# Side-chain swaps in a minibinder for a Rieske domain protein

The target is a Rieske [2Fe-2S] domain-containing protein from Cyclobacteriaceae.

Target sequence: MKEFQLGNSIAEVVEMLPDFRIKKVRLDNREIAIVRMGEKIYGFDIFCPHRGASLIQANIHSGEIICPLHHYRFELQSGRSRAGDCPDLETFPCRLSEKGLTITLP

Starting binder sequence: MKIILFILKSKGGVYIIVDDGINEDIYGLSEKLEKRFYRELKKFFKKNGLKVKVIKKKKNFVRLETEMTEKQLKDLKEQNKELKDLKAQ

Predicted structure:
Amino acid sequence: MKEFQLGNSIAEVVEMLPDFRIKKVRLDNREIAIVRMGEKIYGFDIFCPHRGASLIQANIHSGEIICPLHHYRFELQSGRSRAGDCPDLETFPCRLSEKGLTITLP
Amino acid sequence: MKIILFILKSKGGVYIIVDDGINEDIYGLSEKLEKRFYRELKKFFKKNGLKVKVIKKKKNFVRLETEMTEKQLKDLKEQNKELKDLKAQ
Repeated sequence: MKEFQLGNSIAEVVEMLPDFRIKKVRLDNREIAIVRMGEKIYGFDIFCPHRGASLIQANIHSGEIICPLHHYRFELQSGRSRAGDCPDLETFPCRLSEKGLTITLP
Repeated sequence: MKIILFILKSKGGVYIIVDDGINEDIYGLSEKLEKRFYRELKKFFKKNGLKVKVIKKKKNFVRLETEMTEKQLKDLKEQNKELKDLKAQ
């Protein structure tokens, strides 16, 4: 399990991560997606588990990310797929605190 | 195109955001590569004749603005990827 520290305060993280904008982050030769929604930050696989469509340009609505190709929906908090025939989206813990953002990768 | 560069010094590493108005890529580098990153970035700006504006500068971060072509942006992203020593904490 690997942890990455981004920023040194909440203010720095907010400066770097605009609300509702999905960003690709390269950490230890791995790339993940992250998005900030208020004080919550969600980390997830860049690629939809259905057919590998990129989620960097996906829409987010009502706490769900919507794959642009076939419109599968995944809960941002858990990665849970709304459809029984689609695998869950892999998620990565993101903790925002007074010391900045901690991202945890397996 | 207009490119925003955000360089953020963090515990154990440096994060670089390259924002082209459409996509935002964040690159994490180990702190031992920080000095080399700045040196290579400065060389890149000079080699390509880029005019760079400092938009905001604080203790731990700087935000820069410049105009570059799509080819120059691709070259910059490739240069950043060649700095391979990304660290987990």

All structures and binding outcomes here are computed predictions, not measurements.

## The pairing strand and the second helix

The first step swaps D to E at position 25, in the binder's third strand, where D25 only grazes target K24. How does the variant compare with the starting design in predicted affinity?

It falls far short, and the swap is dropped. No reliable bound arrangement emerges for the variant. E keeps the charge and adds just a methylene group, and the faint original contact does not explain so large a loss.

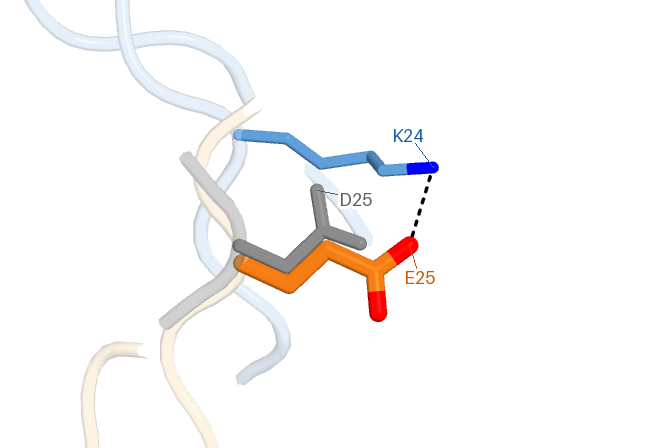
D to E at position 25 beside target K24, with the old side chain in gray, the new one in orange and the target in blue. Dashes in these pictures mark polar contacts in a single prediction; the discussion ignores those that don't recur across predictions.

In the binder's second helix, K84 brushes target N29. Does swapping K to S at position 84 affect binding?

It seems to: predicted binding improves greatly, making this the best design so far. S84 rests against target R26 and hydrogen-bonds to its backbone, while binder D85 gains contact with target N29 and binder S10 with target G7. A short, neutral side chain probably approaches the positive R26 more easily than lysine can.

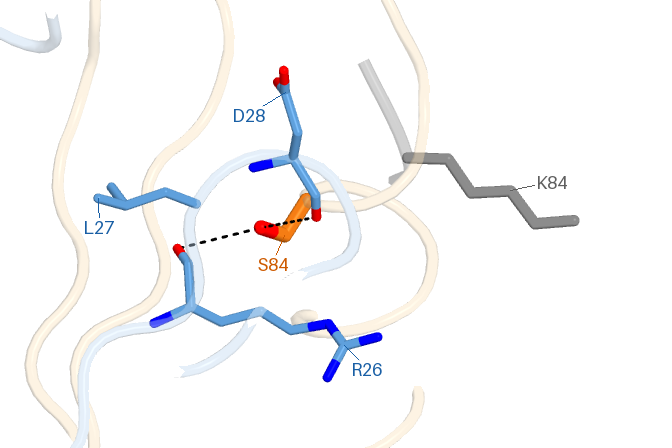
K to S at position 84 with target R26, L27 and D28, the old binder laid onto the new pose.

Binder E24, in the third strand, forms salt bridges with target R21 and K23 and lies against the latter. Which way does predicted affinity move with E to Q at position 24?

Downward, so E24 stays. The binder shifts, and Q24 hydrogen-bonds to the backbone of target M16, K24 and R26. Binder D19 and G21 find new partners too, but the salt bridges at position 24 vanish and binder S10 leaves target L6 and G7. The negative charge may help keep the binder in place.

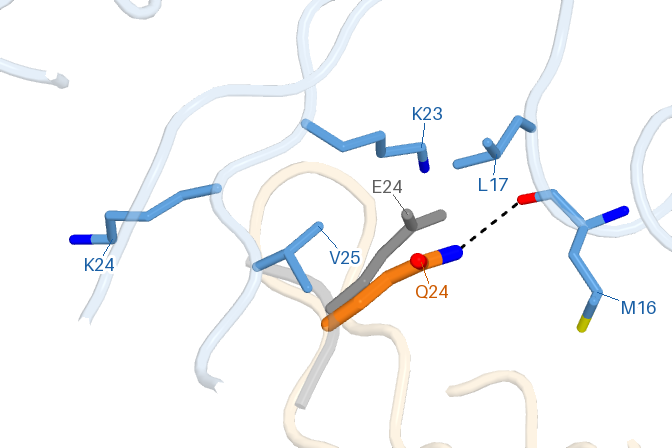
E to Q at position 24 with target M16, L17, K23, K24 and V25, the old binder laid onto the new pose.

Farther along that strand, binder G28 shares a backbone hydrogen bond with target R26. Would G to W at position 28 make a stronger or weaker binder?

Neither: it is predicted to be comparable to the best design so far, and G28 remains. W28 keeps the backbone bond and lies against target F4, L27 and D28, while binder D25 forms a salt bridge with target K24. Binder S10, S84 and D85 lose some packing, which may cancel the gains.

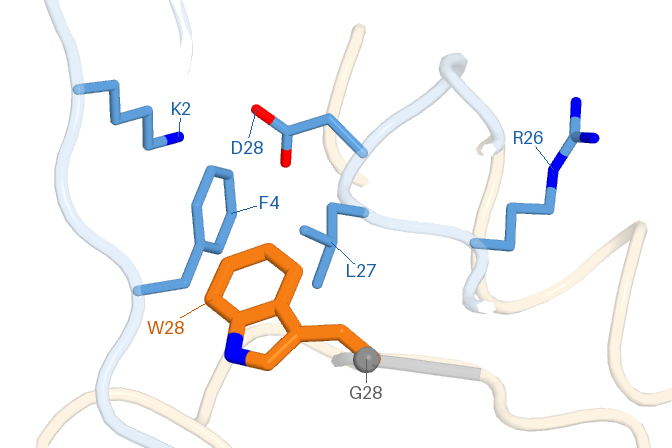
G to W at position 28 with target K2, F4, R26, L27 and D28.

Back in the second helix, binder K87 forms a salt bridge with target D28. Is K to S at position 87 a gain or a loss for binding?

It is a predicted gain and is carried forward. S87 hardly reaches D28, but binder A88 now settles against target D28 and N29, as binder D85 loses its contact with N29. Closer seating of the helix end may be worth more than a salt bridge from a flexible lysine.

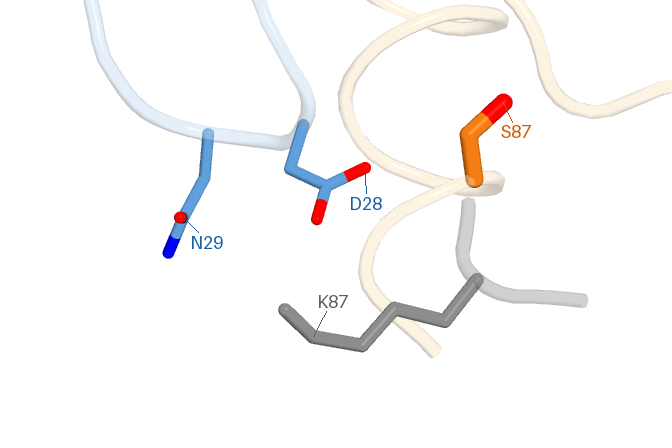
K to S at position 87 with target D28 and N29.

## The sheet facing target M16 and its loops

Binder I17, in the second strand, rests against target M16. How does a variant with I to G at position 17 compare with the best design so far?

It outperforms that design in predicted affinity and replaces it. G17 scarcely meets M16, but binder I26 now reaches that methionine, and binder N60 lies against target E12. Removing the branched side chain may let the sheet sit closer, even though glycine usually suits strands poorly.

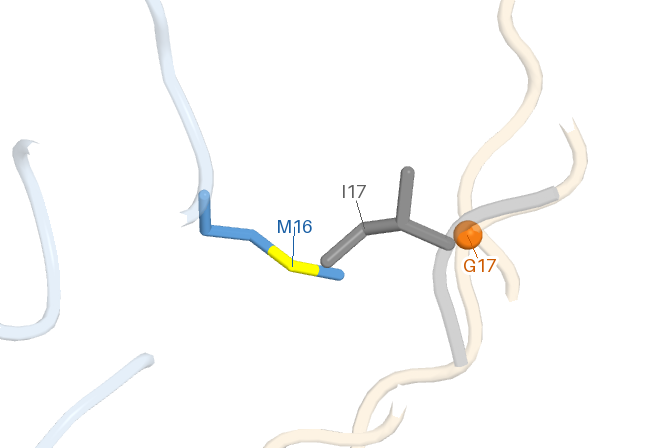
I to G at position 17 with target M16.

This step combines F to N at position 6 with I to V at position 22. Binder F6, in the first strand, leans on target M16, and binder I22, in a loop, grazes target Q57. Does the pair affect binding?

It seems to: modelled binding improves, and both swaps are kept. N6 still meets M16 and V22 still grazes Q57, while binder E24 loses its salt bridge to target R21. These contacts do not explain the gain, and neither swap can be credited alone.

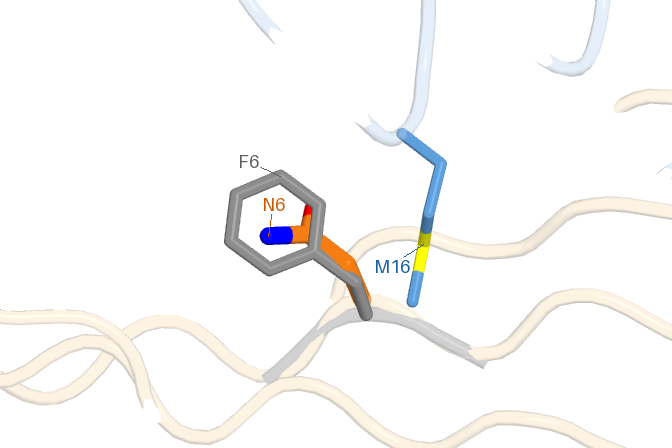
F to N at position 6 with target M16.

The backbone of binder loop residue K11 hydrogen-bonds to target N8. In which direction does predicted affinity move with K to L at position 11?

It stays about where it was, and K11 is retained. L11 lies against target Q5 and no longer bonds to N8, apparently trading one modest interaction for another.

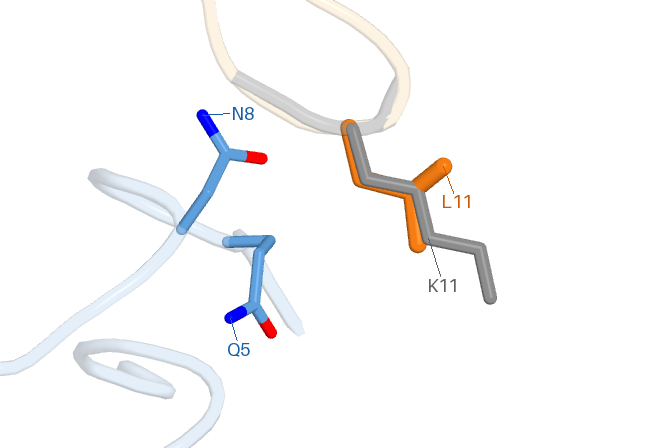
K to L at position 11 with target Q5 and N8.

Binder N6 sits against target M16. Would N to S at position 6 strengthen or weaken binding?

Neither, by the prediction, so N6 stays. The smaller serine only skims M16. Binder E24 regains its salt bridge to target R21, while binder K11, N23 and N60 lose contacts with target N8, Q57 and E12, respectively. Close packing from position 6 seems dispensable.

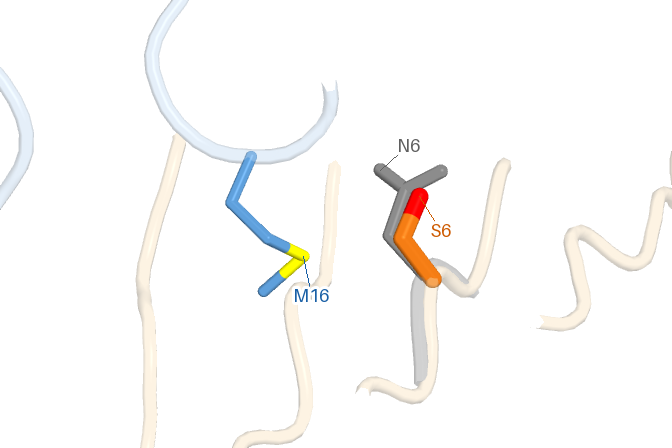
N to S at position 6 with target M16.

## The target's acidic helix and neighboring strands

Binder K56, in the fourth strand, lies along target E15 and forms a salt bridge with it. Is K to H at position 56 a gain or a loss?

In the prediction it is a wash, and the swap is not kept. Histidine, shorter and mostly uncharged, makes only faint contact with E15. Binder R63 also pairs with that glutamate, which may cushion the change.

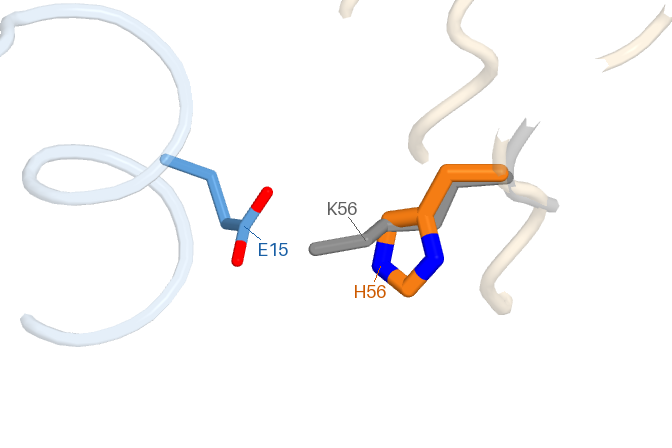
K to H at position 56 with target E15.

Binder Y15, in the second strand, nestles against target Q5, L6 and L27 and hydrogen-bonds to the Q5 backbone. How does Y to F at position 15 compare with the best design so far?

Its predicted affinity is a close match, and Y15 remains. F15 meets the same residues without the hydrogen bond, and binder S10 and K11 lose contacts with target G7 and N8. The ring probably matters more than its hydroxyl.

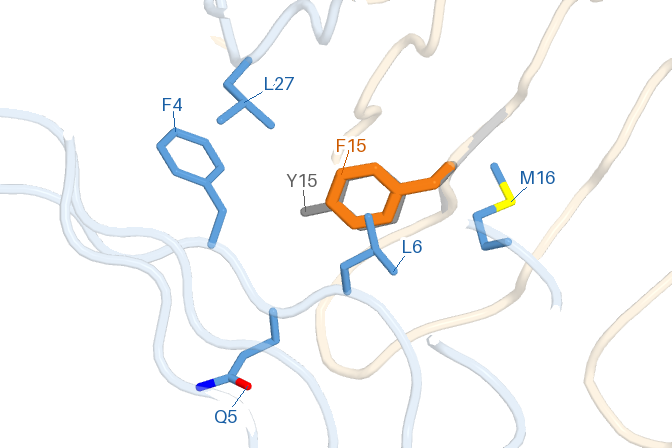
Y to F at position 15 with target F4, Q5, L6, M16 and L27.

Binder G28 still makes its backbone hydrogen bond with target R26. Does G to P at position 28 affect binding?

It seems to: predicted binding weakens sharply, and the swap is discarded. P28 touches target R26 and L27, but the backbone bond is gone. Binder Y15 loses target L27, and binder S10 and K11 also lose contacts. Proline has no amide hydrogen to donate and constrains the backbone, so it likely disrupts the strand pairing that both glycine and tryptophan allow.

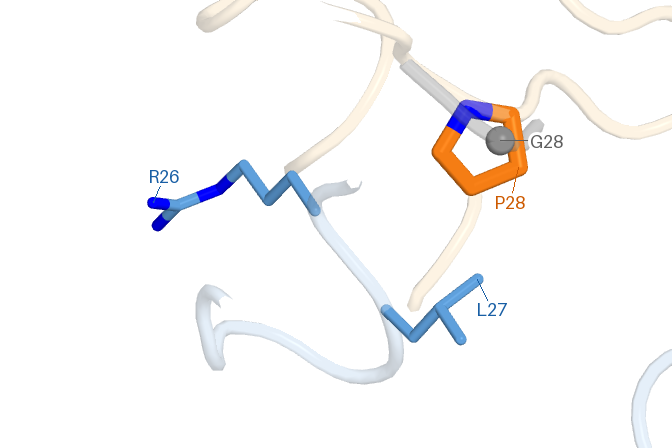
G to P at position 28 with target R26 and L27.

## Contacts near target E12 and Q57

Binder N60, in a loop, rests on target E12 and hydrogen-bonds to it. Where does predicted affinity go with N to S at position 60?

Essentially nowhere, so N60 is kept. S60 only brushes target N8 and E12, and binder S10 and K11 lose contacts with target G7 and N8. The bond to E12 may add little because water can satisfy the same polar groups.

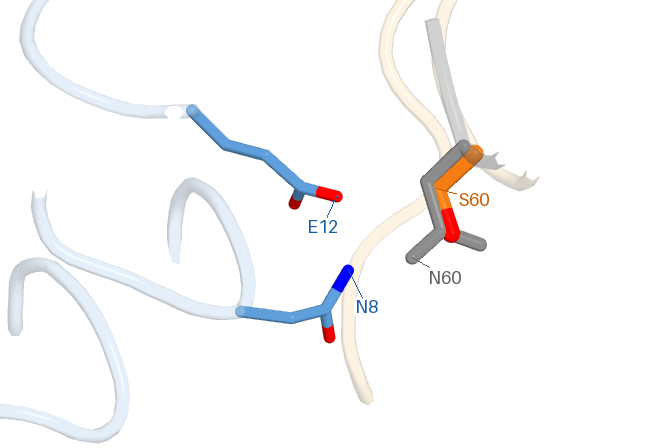
N to S at position 60 with target N8 and E12.

Binder loop residue V22 makes glancing contact with target Q57. Would V to E at position 22 give a stronger or weaker binder?

Neither: computed binding is comparable, and V22 stays. E22 touches Q57 just as lightly, suggesting that this side chain is too peripheral for its charge to matter much.

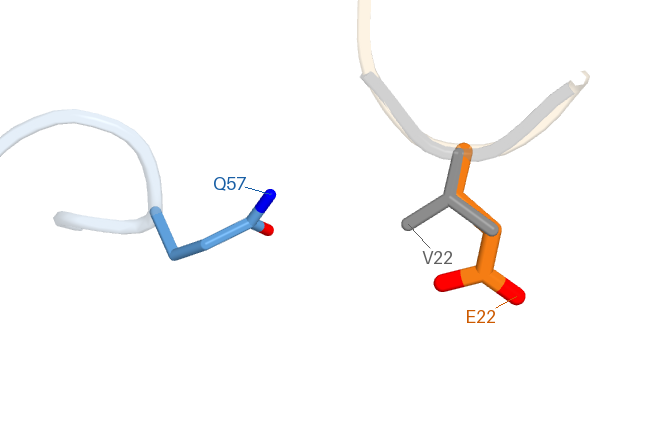
V to E at position 22 with target Q57.

In the first strand, binder L8 fits against target L6, G7, E12 and M16. Is L to Q at position 8 a gain or a loss?

Seemingly neither in the prediction, and L8 is retained. Q8 gives up target L6, keeps the other neighbors and adds a hydrogen bond to E12, while binder N60 loses its packing against E12. The new polar bond may offset the lost hydrophobic contact.

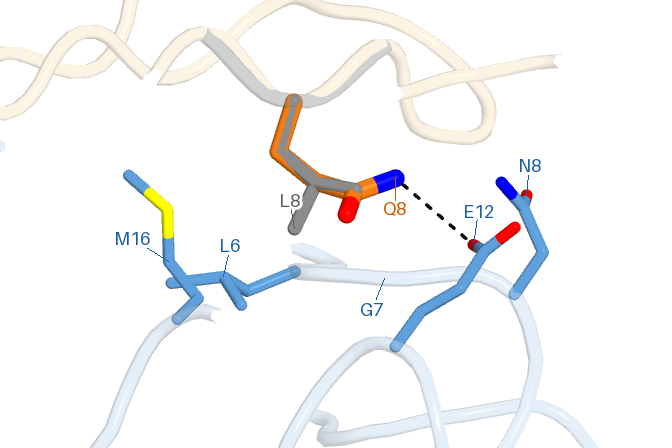
L to Q at position 8 with target L6, G7, N8, E12 and M16.

## The strands around target E15

Binder K58, in the fourth strand, only just reaches target E15. How does K to R at position 58 compare with the best design so far?

The two match closely in predicted affinity, so the swap is left out. R58 keeps the positive charge but finds no lasting partner on the target, and there was probably little interaction here to lose.

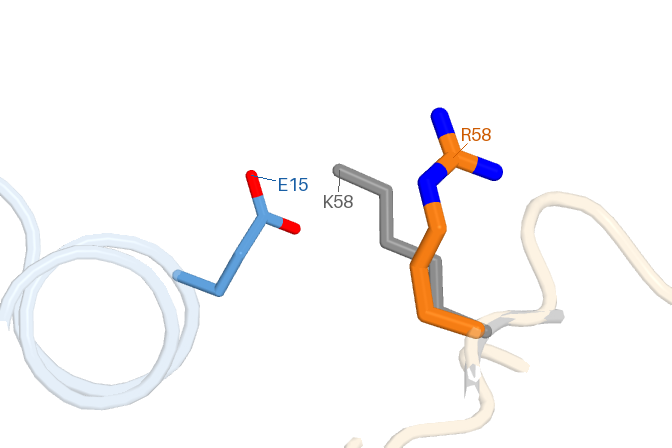
K to R at position 58 with target E15.

Binder K56 and R63 both form salt bridges with target E15, and K56 also lies against it. Does binding respond to K to R at position 56 together with R to H at position 63?

Predicted binding does not appear to, and neither swap is kept. R56 preserves a bridge to E15, while H63 has no stable contact. Binder E24 pairs with target R21 again, and the backbone of binder V22 replaces binder N23 in bonding to target Q57. A single positive partner may suffice for E15, though this step cannot separate the swaps.

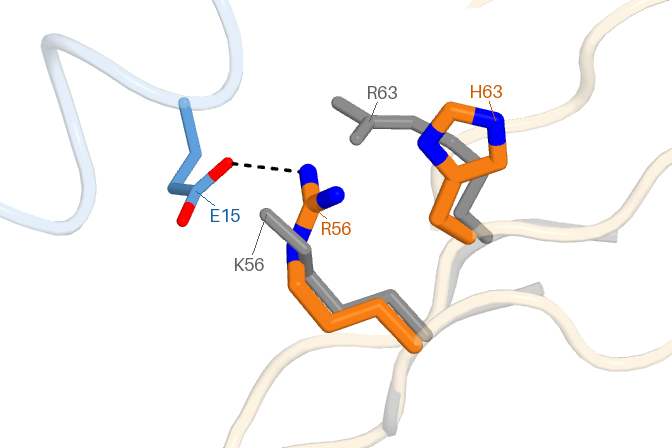
K to R at position 56 and R to H at position 63 with target E15.

Binder F61, in the fifth strand, lies against target E15. Which way does predicted affinity move with F to S at position 61?

It holds about level, and F61 stays. S61 makes no persistent target contact, and binder K11, K56 and N60 lose some interactions, but binder K58 gains a salt bridge to E15. That pairing may compensate for the missing ring.

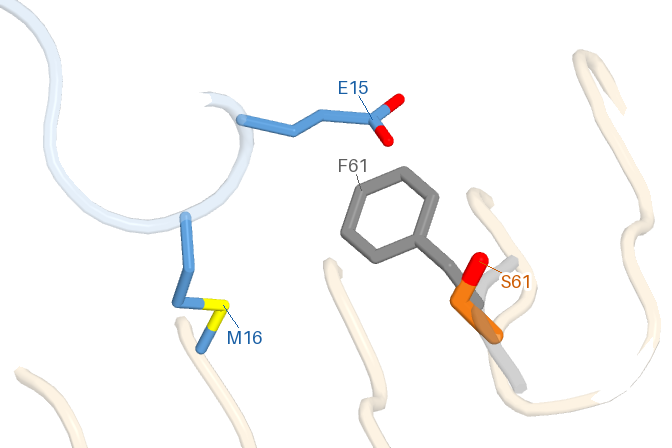
F to S at position 61 with target E15 and M16.

## The whole interface

The best design overall carries F to N at position 6, I to G at position 17, I to V at position 22, and K to S at positions 84 and 87. It is predicted to bind far better than the starting design, and its modelled interface is a confident one.

Its sequence: MKIILNILKSKGGVYIGVDDGVNEDIYGLSEKLEKRFYRELKKFFKKNGLKVKVIKKKKNFVRLETEMTEKQLKDLKEQNKELSDLSAQ

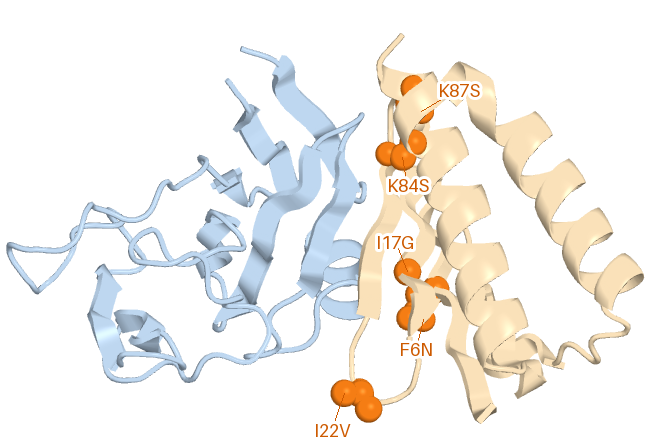
The whole final complex, with the target in pale blue, the binder in pale orange and side chains that differ from the start as orange spheres.

The predictions favor a binder strand that pairs with the backbone of target K24 and R26 through positions 26 and 28. Binder I26 supplies a hydrophobic side chain against target M16, K23 and V25, and position 28 accepts G or W, both of which keep the backbone bond. Alongside them, D is favored at position 25 and a negative charge at position 24, facing target K23.

Elsewhere on the binder, the predictions favor small side chains: serines at positions 84 and 87, near target R26 and D28, and glycine at position 17, opposite target M16. Either Y or F at position 15 covers target Q5, L6 and L27, and position 8 takes L or Q. Binder positions 11, 22, 56, 58, 60, 61 and 63 tolerate the swaps tried, although target E15 always keeps a positive partner in those variants.

The choices to avoid in the binder, by these predictions, are proline at position 28, E at position 25, neutral Q at position 24, and a return to isoleucine at position 17 or lysine at position 84 or 87.